Editing a nanobody against a Paenibacillus LytTR-type domain

The target is an HTH LytTR-type domain-containing protein from Paenibacillus, possibly a single domain of it: MNLPLPCINKNKDKVSVFIEEVVLFTVQKNDLLVHTVTEKYILRLQGSLDAFEVIFSPFGFSKLDSGNLVHLAKIKYIDEKLRTAHFDNNLQVNISMPNMHKVKHLPRKTKKTRVDHAI

The starting binder is a nanobody, numbered straight along its chain: QVQLQESGGGLVQAGGSLRLSCATSTHLSSLYFVAWFRQAPGKEREFVAVLFPLLGITDYANSVKNRFTISRDNAKNTVYLQMNSLKPEDTAVYYCAAIDLNLSTYFDKNKYNWGQGTQVTVSS

A model of the two together, with the target as the first chain:
Amino acid sequence: MNLPLPCINKNKDKVSVFIEEVVLFTVQKNDLLVHTVTEKYILRLQGSLDAFEVIFSPFGFSKLDSGNLVHLAKIKYIDEKLRTAHFDNNLQVNISMPNMHKVKHLPRKTKKTRVDHAI
Amino acid sequence: QVQLQESGGGLVQAGGSLRLSCATSTHLSSLYFVAWFRQAPGKEREFVAVLFPLLGITDYANSVKNRFTISRDNAKNTVYLQMNSLKPEDTAVYYCAAIDLNLSTYFDKNKYNWGQGTQVTVSS
């Protein structure tokens, strides 16, 4: 399901950003930022990341930290030791310890199989 | 959960008009958005139009801009899709979808707030 979000680009133009292109939401100076792999936009809708987790969870978004709401399908890999989620274009976000369970089935940084002791 | 019921579909000749209705079980002001999607045979559901009730923001797919208009009647808890200048490629099942801000819900693919759909058929 691909829904357009009302946004403002860096030139202050009103634009639509389709939710399939969105990698994550963050907060900066009371603005909700919408990130694609290439650009940042300001969302023209009111709310908090907590409220948006409820609203956008049907589109595959979930909070991984207090400061982010992440499109889980856009994650390229997880760095388990650093607890970070990595996207295209060197974009990354932190994952809090309580939220690590949300990404346990996603690809990890190391692709070679190694025998590790259970944590 | 909000209940949604679409109506107003039918058979119409190219160039004609139809108005679809999406009746909701709750006040429209309690909804974060109400959107119309459509699905033609063998295709995925595609976005048609959206209304964000709190700010009155509307948006449309490029293929329907200037032909379709989304509107509402708050007293009837109903969102409308006025479809003008219809083309055969507009033939599809039309669905409305909504998310209710006032219900504590965790949505998954099986619990989307969707209506049952209404068929629109545009003949040439």
């Amino acid at each position: 399901m691909n829904l357009p979000l009302p946004c403002i680009n860096k030139n202050k133009d009103k634009v639509s950003v389709f939710i399939e292109e969105v990698v994550l939401f963050t907060v900066q100076k009371n603005d909700l930022l919408v990130h694609t792999v290439t650009e940042k936009y300001i969302l023209r809708l009111q709310g908090s990341l907590d409220a948006f987790e409820v609203i956008f969870s049907p589109f595959g978004f979930s909070k991984l930290d207090s400061g982010n709401l992440v499109h889980l399908a856009k994650i390229k890999y997880i760095d388990e030791k650093l607890r970070t989620a990595h996207f295209d274009n060197n974009l990354q976000v932190n994952i809090s310890m309580p939220n690590m369970h949300k990404v346990k089935h996603l690809p990890r940084k190391t692709k070679k199989t190694r025998v590790d002791h259970a944590i | 959960q909000v209940q949604l019921q679409e109506s107003g579909g039918g058979l119409v000749q190219a160039g004609g008009s139809l108005r679809l209705s999406c009746a909701t079980s709750t006040h429209l002001s309690s909804l974060y958005f109400v959107a119309w999607f459509r699905q033609a045979p063998g295709k995925e559901r595609e976005f048609v139009a959206v209304l964000f009730p709190l700010l009155g923001i509307t948006d449309y797919a490029n293929s329907v801009k200037n032909r379709f208009t989304i509107s509402r009647d708050n007293a009837k808890n109903t969102v409308y899709l006025q479809m003008n200048s219809l083309k055969p490629e507009d033939t599809a099942v039309y669905y409305c979808a909504a998310i209710d801000l006032n219900l504590s819900t965790y949505f998954d693919k099986n619990k989307y707030n969707w209506g049952q759909g209404t068929q629109v058929t545009v003949s040439s």

All structures and binding effects described here are computed predictions, and however reasonable they look, none has been measured.

The first trial is F33Y, in the binder's CDR1 loop, where the phenylalanine rests against the target's L3. The predicted effect is strongly negative. The variant cannot be placed on the target with confidence, so there are no new contacts to read. Tyrosine adds only a hydroxyl, which suggests that this spot has no room for it or no partner to repay the cost of burying it. The starting design remains the running best.

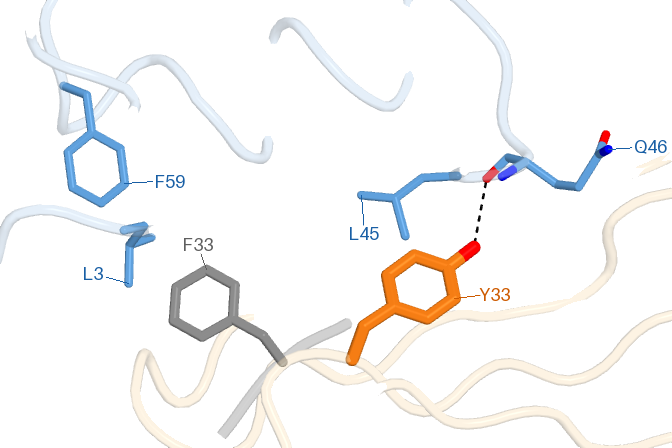
F33Y with the target's L3, L45, Q46 and F59, showing the old side chain in gray, the new one in orange and target residues in blue. Only one of the repeated predictions is pictured each time, with dashes for its possible hydrogen bonds; only those that persist from model to model count as bonds in the text.

Next comes F52V in CDR2, where the binder's ring lies against the target's P6 and L45. The result is a predicted loss, and the edit is dropped. The nanobody adopts a different pose, with the valine touching the target's P4 instead. A short, branched side chain probably cannot span P6 and L45 as the flat ring does.

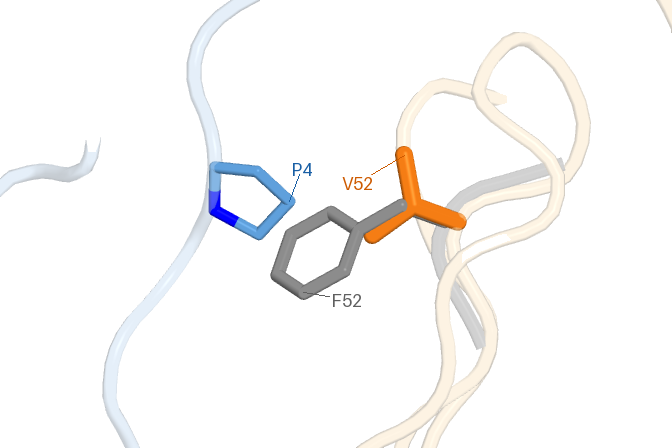
F52V with the target's P4, the old binder laid onto the new pose.

A35F replaces a CDR1 alanine that only grazes the target's L3. A large predicted loss follows, and no trustworthy binding arrangement emerges. A faint contact can look like an invitation to add bulk, but there may be no empty space behind it. The ring probably crowds either the target or neighboring side chains in the nanobody.

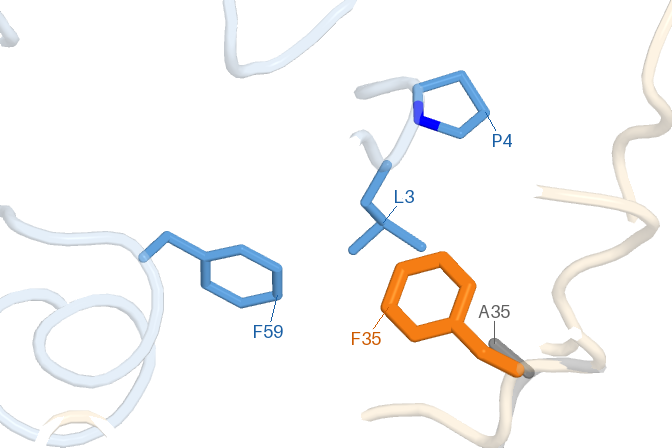
A35F with the target's L3, P4 and F59, the variant laid onto the earlier design's pose.

In CDR3, I99Y changes an isoleucine that sits against I55, a helical residue of the target. Here the predicted effect is sharply negative. The position of the binder becomes uncertain, so any explanation is an inference: isoleucine makes a compact, oily contact with the helix, and a longer, rigid ring with a polar tip may not fit the same space.

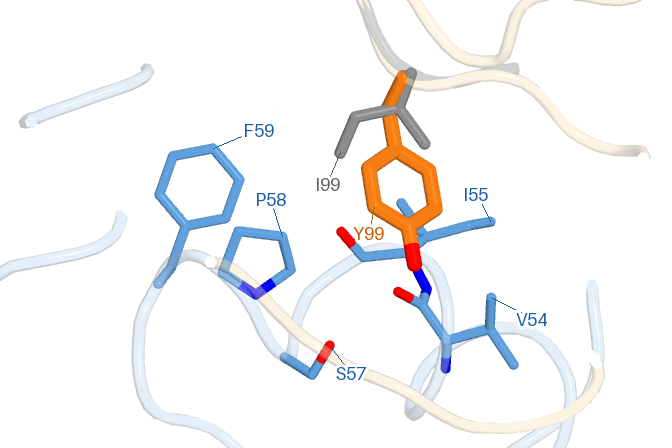
I99Y with the target's V54, I55, S57, P58 and F59, the variant laid onto the earlier design's pose.

Y32D edits a CDR1 tyrosine that contacts the target's L45, F52 and I55 and forms a hydrogen bond with the backbone of its Q46. This brings a heavy predicted loss, leaving no reliable model of the complex. Aspartate can accept hydrogen bonds, but it offers little nonpolar surface. It likely uncovers this hydrophobic patch while placing a charge where water cannot easily stabilize it.

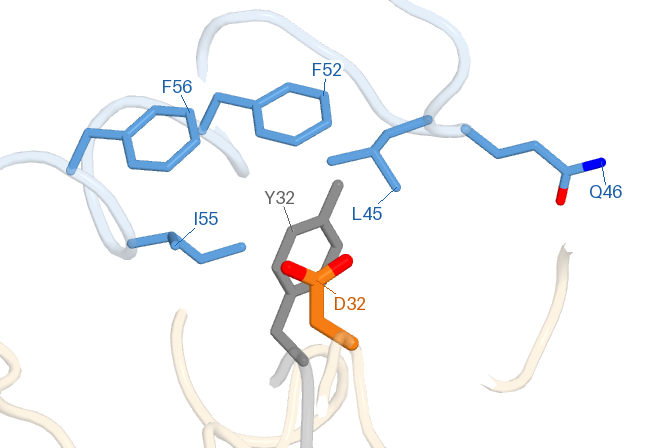
Y32D with the target's L45, Q46, F52, I55 and F56.

Y32W takes the same tyrosine, with its contacts to the target's L45, F52, I55 and Q46, to a larger aromatic residue. The predicted effect is strongly negative, and the binder finds no well-defined position. Tryptophan has plenty of hydrophobic surface, so shape is the likelier difficulty. Its fused rings may be too wide for a site that holds a single ring.

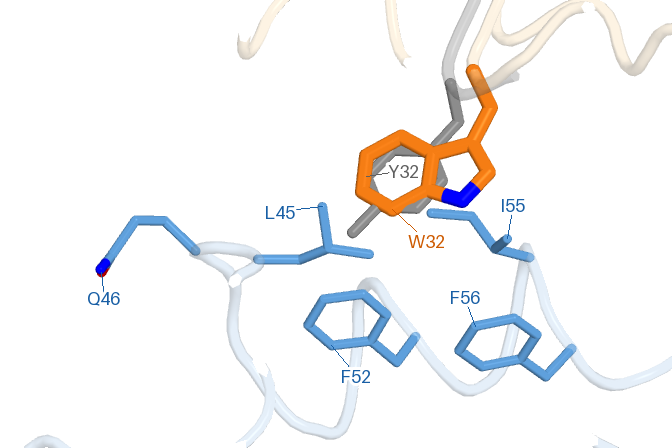
Y32W with the target's L45, Q46, F52, I55 and F56.

V50L lengthens a CDR2 side chain that meets the target's L3. The outcome is a large predicted loss, with no dependable placement on the target. Leucine is only one carbon larger than valine, but it branches farther from the backbone. Together with the edits at binder positions 33 and 35, this suggests that the space around L3 is closely fitted on this side. The running best is still the starting design.

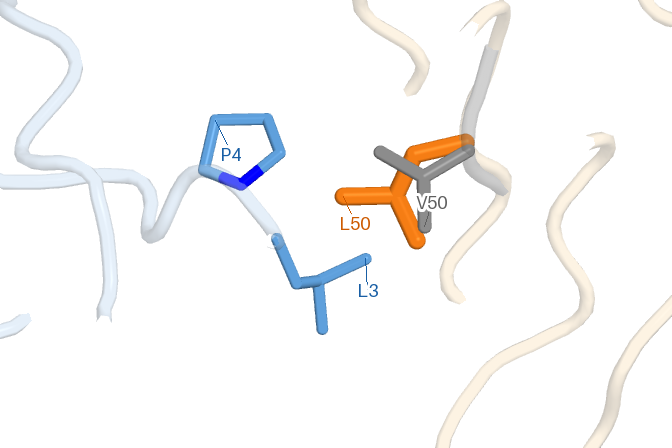
V50L with the target's L3 and P4, the variant laid onto the earlier design's pose.

Y32F removes the hydroxyl from the tyrosine that lies among the target's L45, F52 and I55 and hydrogen-bonds to the Q46 backbone. The predicted effect is positive, and this variant becomes the running best. The hydrogen bond is gone, yet the ring keeps its hydrophobic partners and now reaches the target's F56 as well. Without the polar tip, it can probably settle more fully into the patch. Read alongside aspartate and tryptophan, this points to a preference for a single nonpolar ring, and shows that a hydrogen bond can be worth giving up.

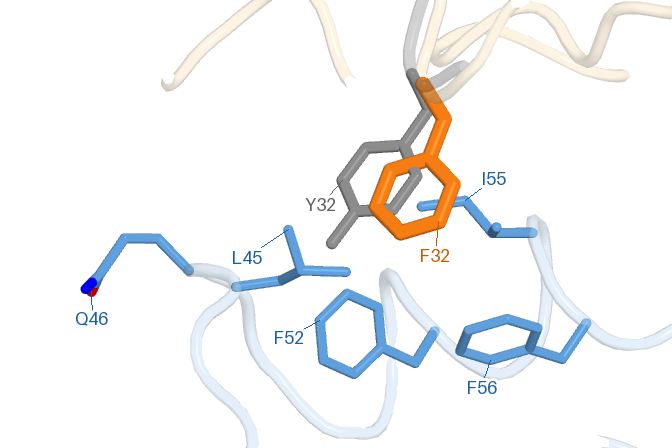
Y32F with the target's L45, Q46, F52, I55 and F56.

On the design carrying Y32F, L103M alters a CDR3 leucine that just brushes the target's V54. It gives a predicted loss and is set aside. Methionine makes the same marginal contact, while the binder's framework residue F47 loses touch with the target's L3. The local contacts do not explain the result, though the distant change hints at a small shift in how the nanobody sits.

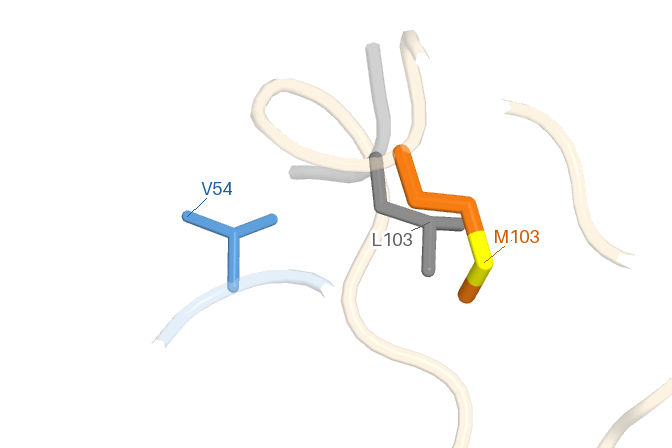
L103M with the target's V54.

A97I enlarges a CDR3 alanine that makes only glancing contact with the target's M1. The prediction is essentially unchanged, so the running best keeps its alanine. Isoleucine does make fuller contact with M1, but to no evident benefit. That residue is at the very end of the target chain shown, and covering more of a potentially mobile terminus may be worth little.

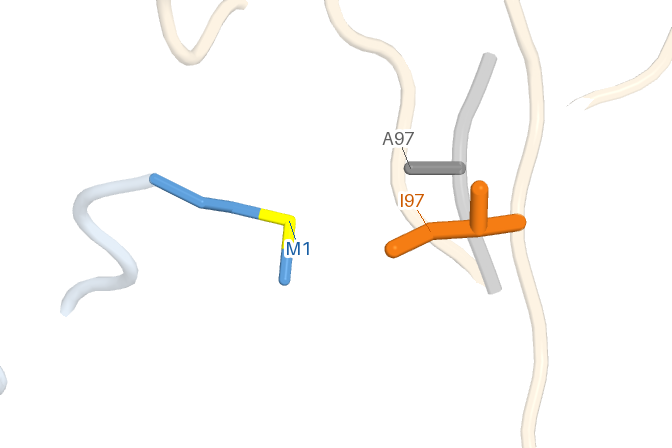
A97I with the target's M1.

L55E changes a CDR2 leucine that skims the target's loop residues R44, L45 and Q46. A large predicted gain results, and the edit joins Y32F in the running best. The glutamate lies against L45 and forms a hydrogen bond with the backbone of Q46, while the neighboring binder residue L54 gains a contact with Q46. Glutamate probably suits this spot because its carbon stem can cover a leucine while its carboxylate accepts a bond from an exposed backbone NH. The Q46 backbone thus regains a polar partner after losing the tyrosine. Although R44 is nearby, no salt bridge to it appears in the model.

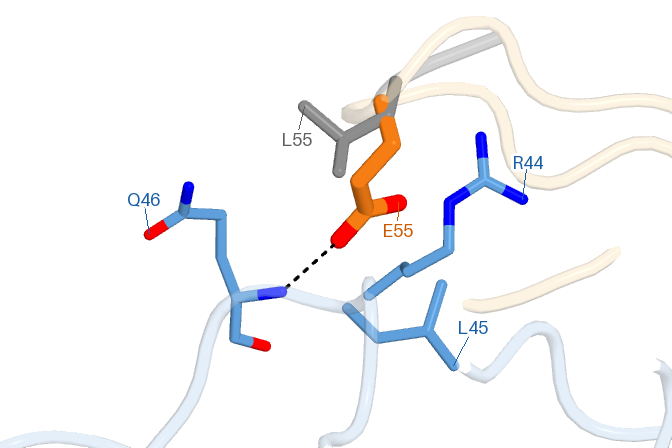
L55E with the target's R44, L45 and Q46.

F52Y adds a hydroxyl to the binder's ring that covers the target's P6 and L45. The predicted effect is neutral, and the edit is not kept. Tyrosine preserves both contacts and adds a hydrogen bond to the backbone of the target's P4. The ring seems to do the useful work, while the new bond may only repay the cost of taking the hydroxyl out of water.

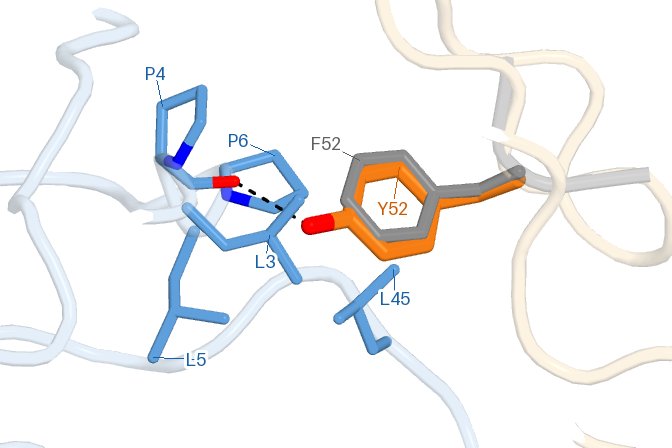
F52Y with the target's L3, P4, L5, P6 and L45.

L54R replaces the CDR2 leucine that now touches the target's Q46. There is no appreciable predicted gain or loss, and the running best stays as it is. The arginine holds no consistent contact with the target and may simply point into solvent. Since the leucine's contact can go at little cost, the earlier benefit of L55E more likely comes from the glutamate itself.

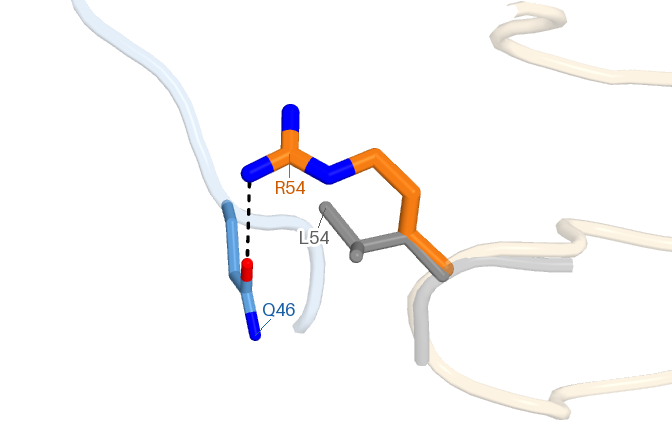
L54R with the target's Q46.

Y112W edits a CDR3 tyrosine that, in the running best, contacts the target's M1, P58 and F59. This yields a predicted gain, and it is carried forward with Y32F and L55E. Tryptophan keeps those partners, extends to the target's L3 and forms a hydrogen bond with the backbone of its I55. The binder's L103 also settles against the target's V54. The broad indole probably bridges the target's N-terminal segment and helix better, with a ring NH suited to a backbone carbonyl. The side chain that seemed too wide at position 32 appears to have room here.

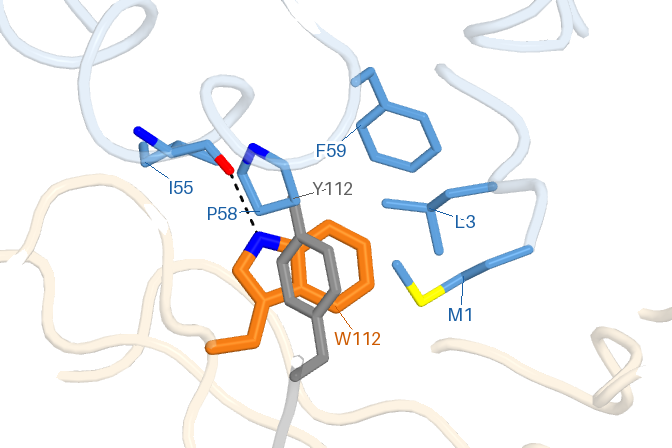
Y112W with the target's M1, L3, I55, P58 and F59.

L103V shortens the CDR3 leucine, which by now lies against the target's A51, V54 and I55. The predicted effect is negligible, so leucine stays. Valine retains only the V54 contact, suggesting that the others contribute little. The contacts do not show why valine is tolerated when methionine was not, and the two edits were made on different designs.

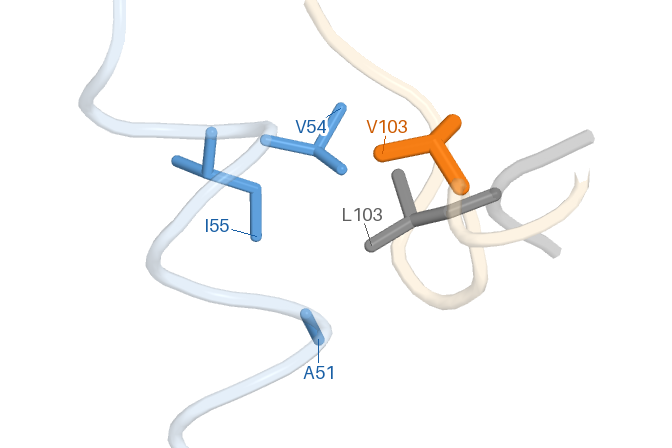
L103V with the target's A51, V54 and I55.

F33V puts a small aliphatic residue in place of the CDR1 ring that touches the target's L3. The predicted effect is negative, and the edit is discarded. Valine has no lasting contact with the target, and the binder's W112 loses its hydrogen bond to the target's I55 backbone. The phenylalanine may therefore both cover L3 and help hold nearby parts of the interface in position. With tyrosine also disfavored, this site appears to need the ring's bulk with nothing added at its tip.

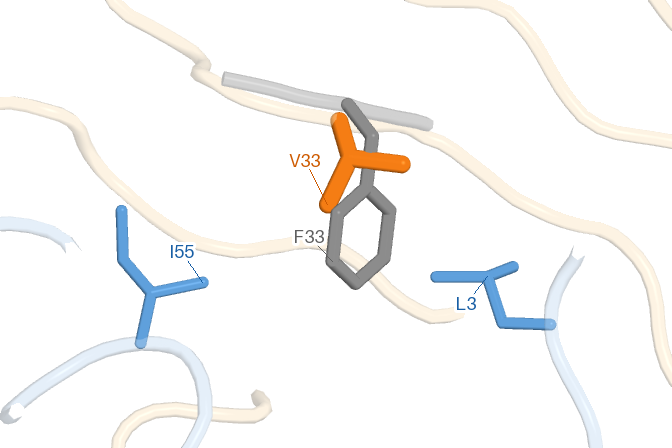
F33V with the target's L3 and I55.

F52L exchanges the binder's ring over the target's P6 and L45 for a branched hydrophobic side chain. The predicted loss is severe, and the complex can no longer be modelled with confidence. Valine and leucine are both disfavored here while tyrosine is tolerated, so being hydrophobic does not seem sufficient. A flat aromatic face, which stacks well against proline, is the likely requirement.

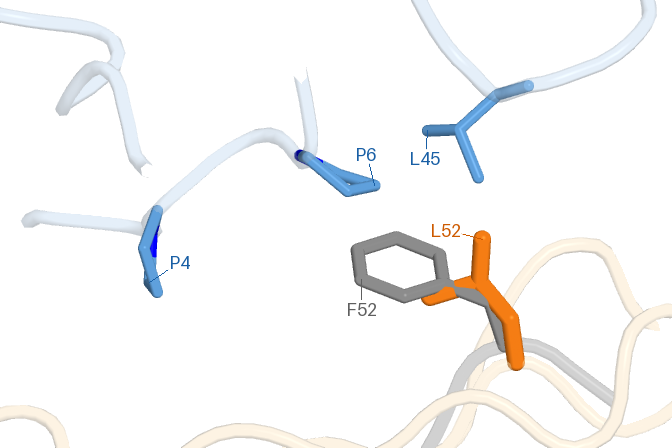
F52L with the target's P4, P6 and L45, the variant laid onto the earlier design's pose.

I57P changes a CDR2 isoleucine that contacts the target's P6 and R44. It produces a predicted loss and is not adopted. Proline still touches P6 but no longer reaches R44, and a new contact between the binder's V50 and the target's P4 does not compensate. The shorter reach may be responsible, as may proline's constraint on the backbone and its lack of an amide hydrogen.

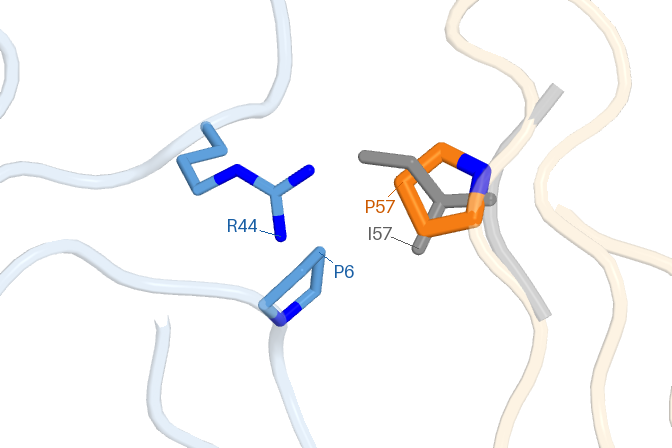
I57P with the target's P6 and R44.

The best design overall is Y32F+L55E+Y112W, with a large predicted gain over the start and a confidently modelled interface: QVQLQESGGGLVQAGGSLRLSCATSTHLSSLFFVAWFRQAPGKEREFVAVLFPLEGITDYANSVKNRFTISRDNAKNTVYLQMNSLKPEDTAVYYCAAIDLNLSTYFDKNKWNWGQGTQVTVSS

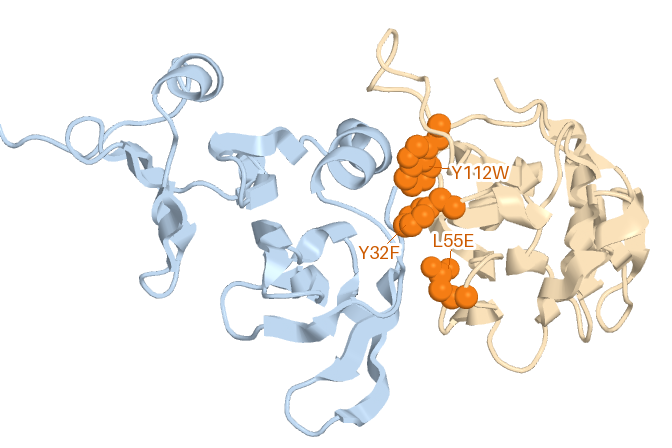
The whole final complex, with the target in pale blue, the binder in pale orange and the side chains that differ from the start as orange spheres.

For this target, the predictions favor closely fitted hydrophobic side chains, with polar groups placed where they can meet exposed backbone. On the binder, position 32 favors phenylalanine against the target's L45, F52, I55 and F56. Position 33 favors phenylalanine against the target's L3, and position 52 a ring, either phenylalanine or tyrosine, across its P6 and L45. Glutamate at 55 and tryptophan at 112 each combine surface contact with a hydrogen bond, to the target's Q46 and I55 backbones respectively. The binder's I57 and I99 are best retained on this evidence. Its F37, F47 and W114 cover the target's N-terminal residues, and its D59 and K109 backbone hydrogen-bond to the target's S16 and S57, but none of these was edited, so their importance is untested.

The predictions disfavor extra bulk at binder positions 35, 50 and 99, aspartate or tryptophan at 32, tyrosine or valine at 33, aliphatic replacements at 52, proline at 57 and methionine at 103. They are indifferent to arginine at 54, isoleucine at 97 and valine at 103. An added contact or hydrogen bond is not enough in itself: what they favor is a side chain whose size, shape and polarity all match its part of the target.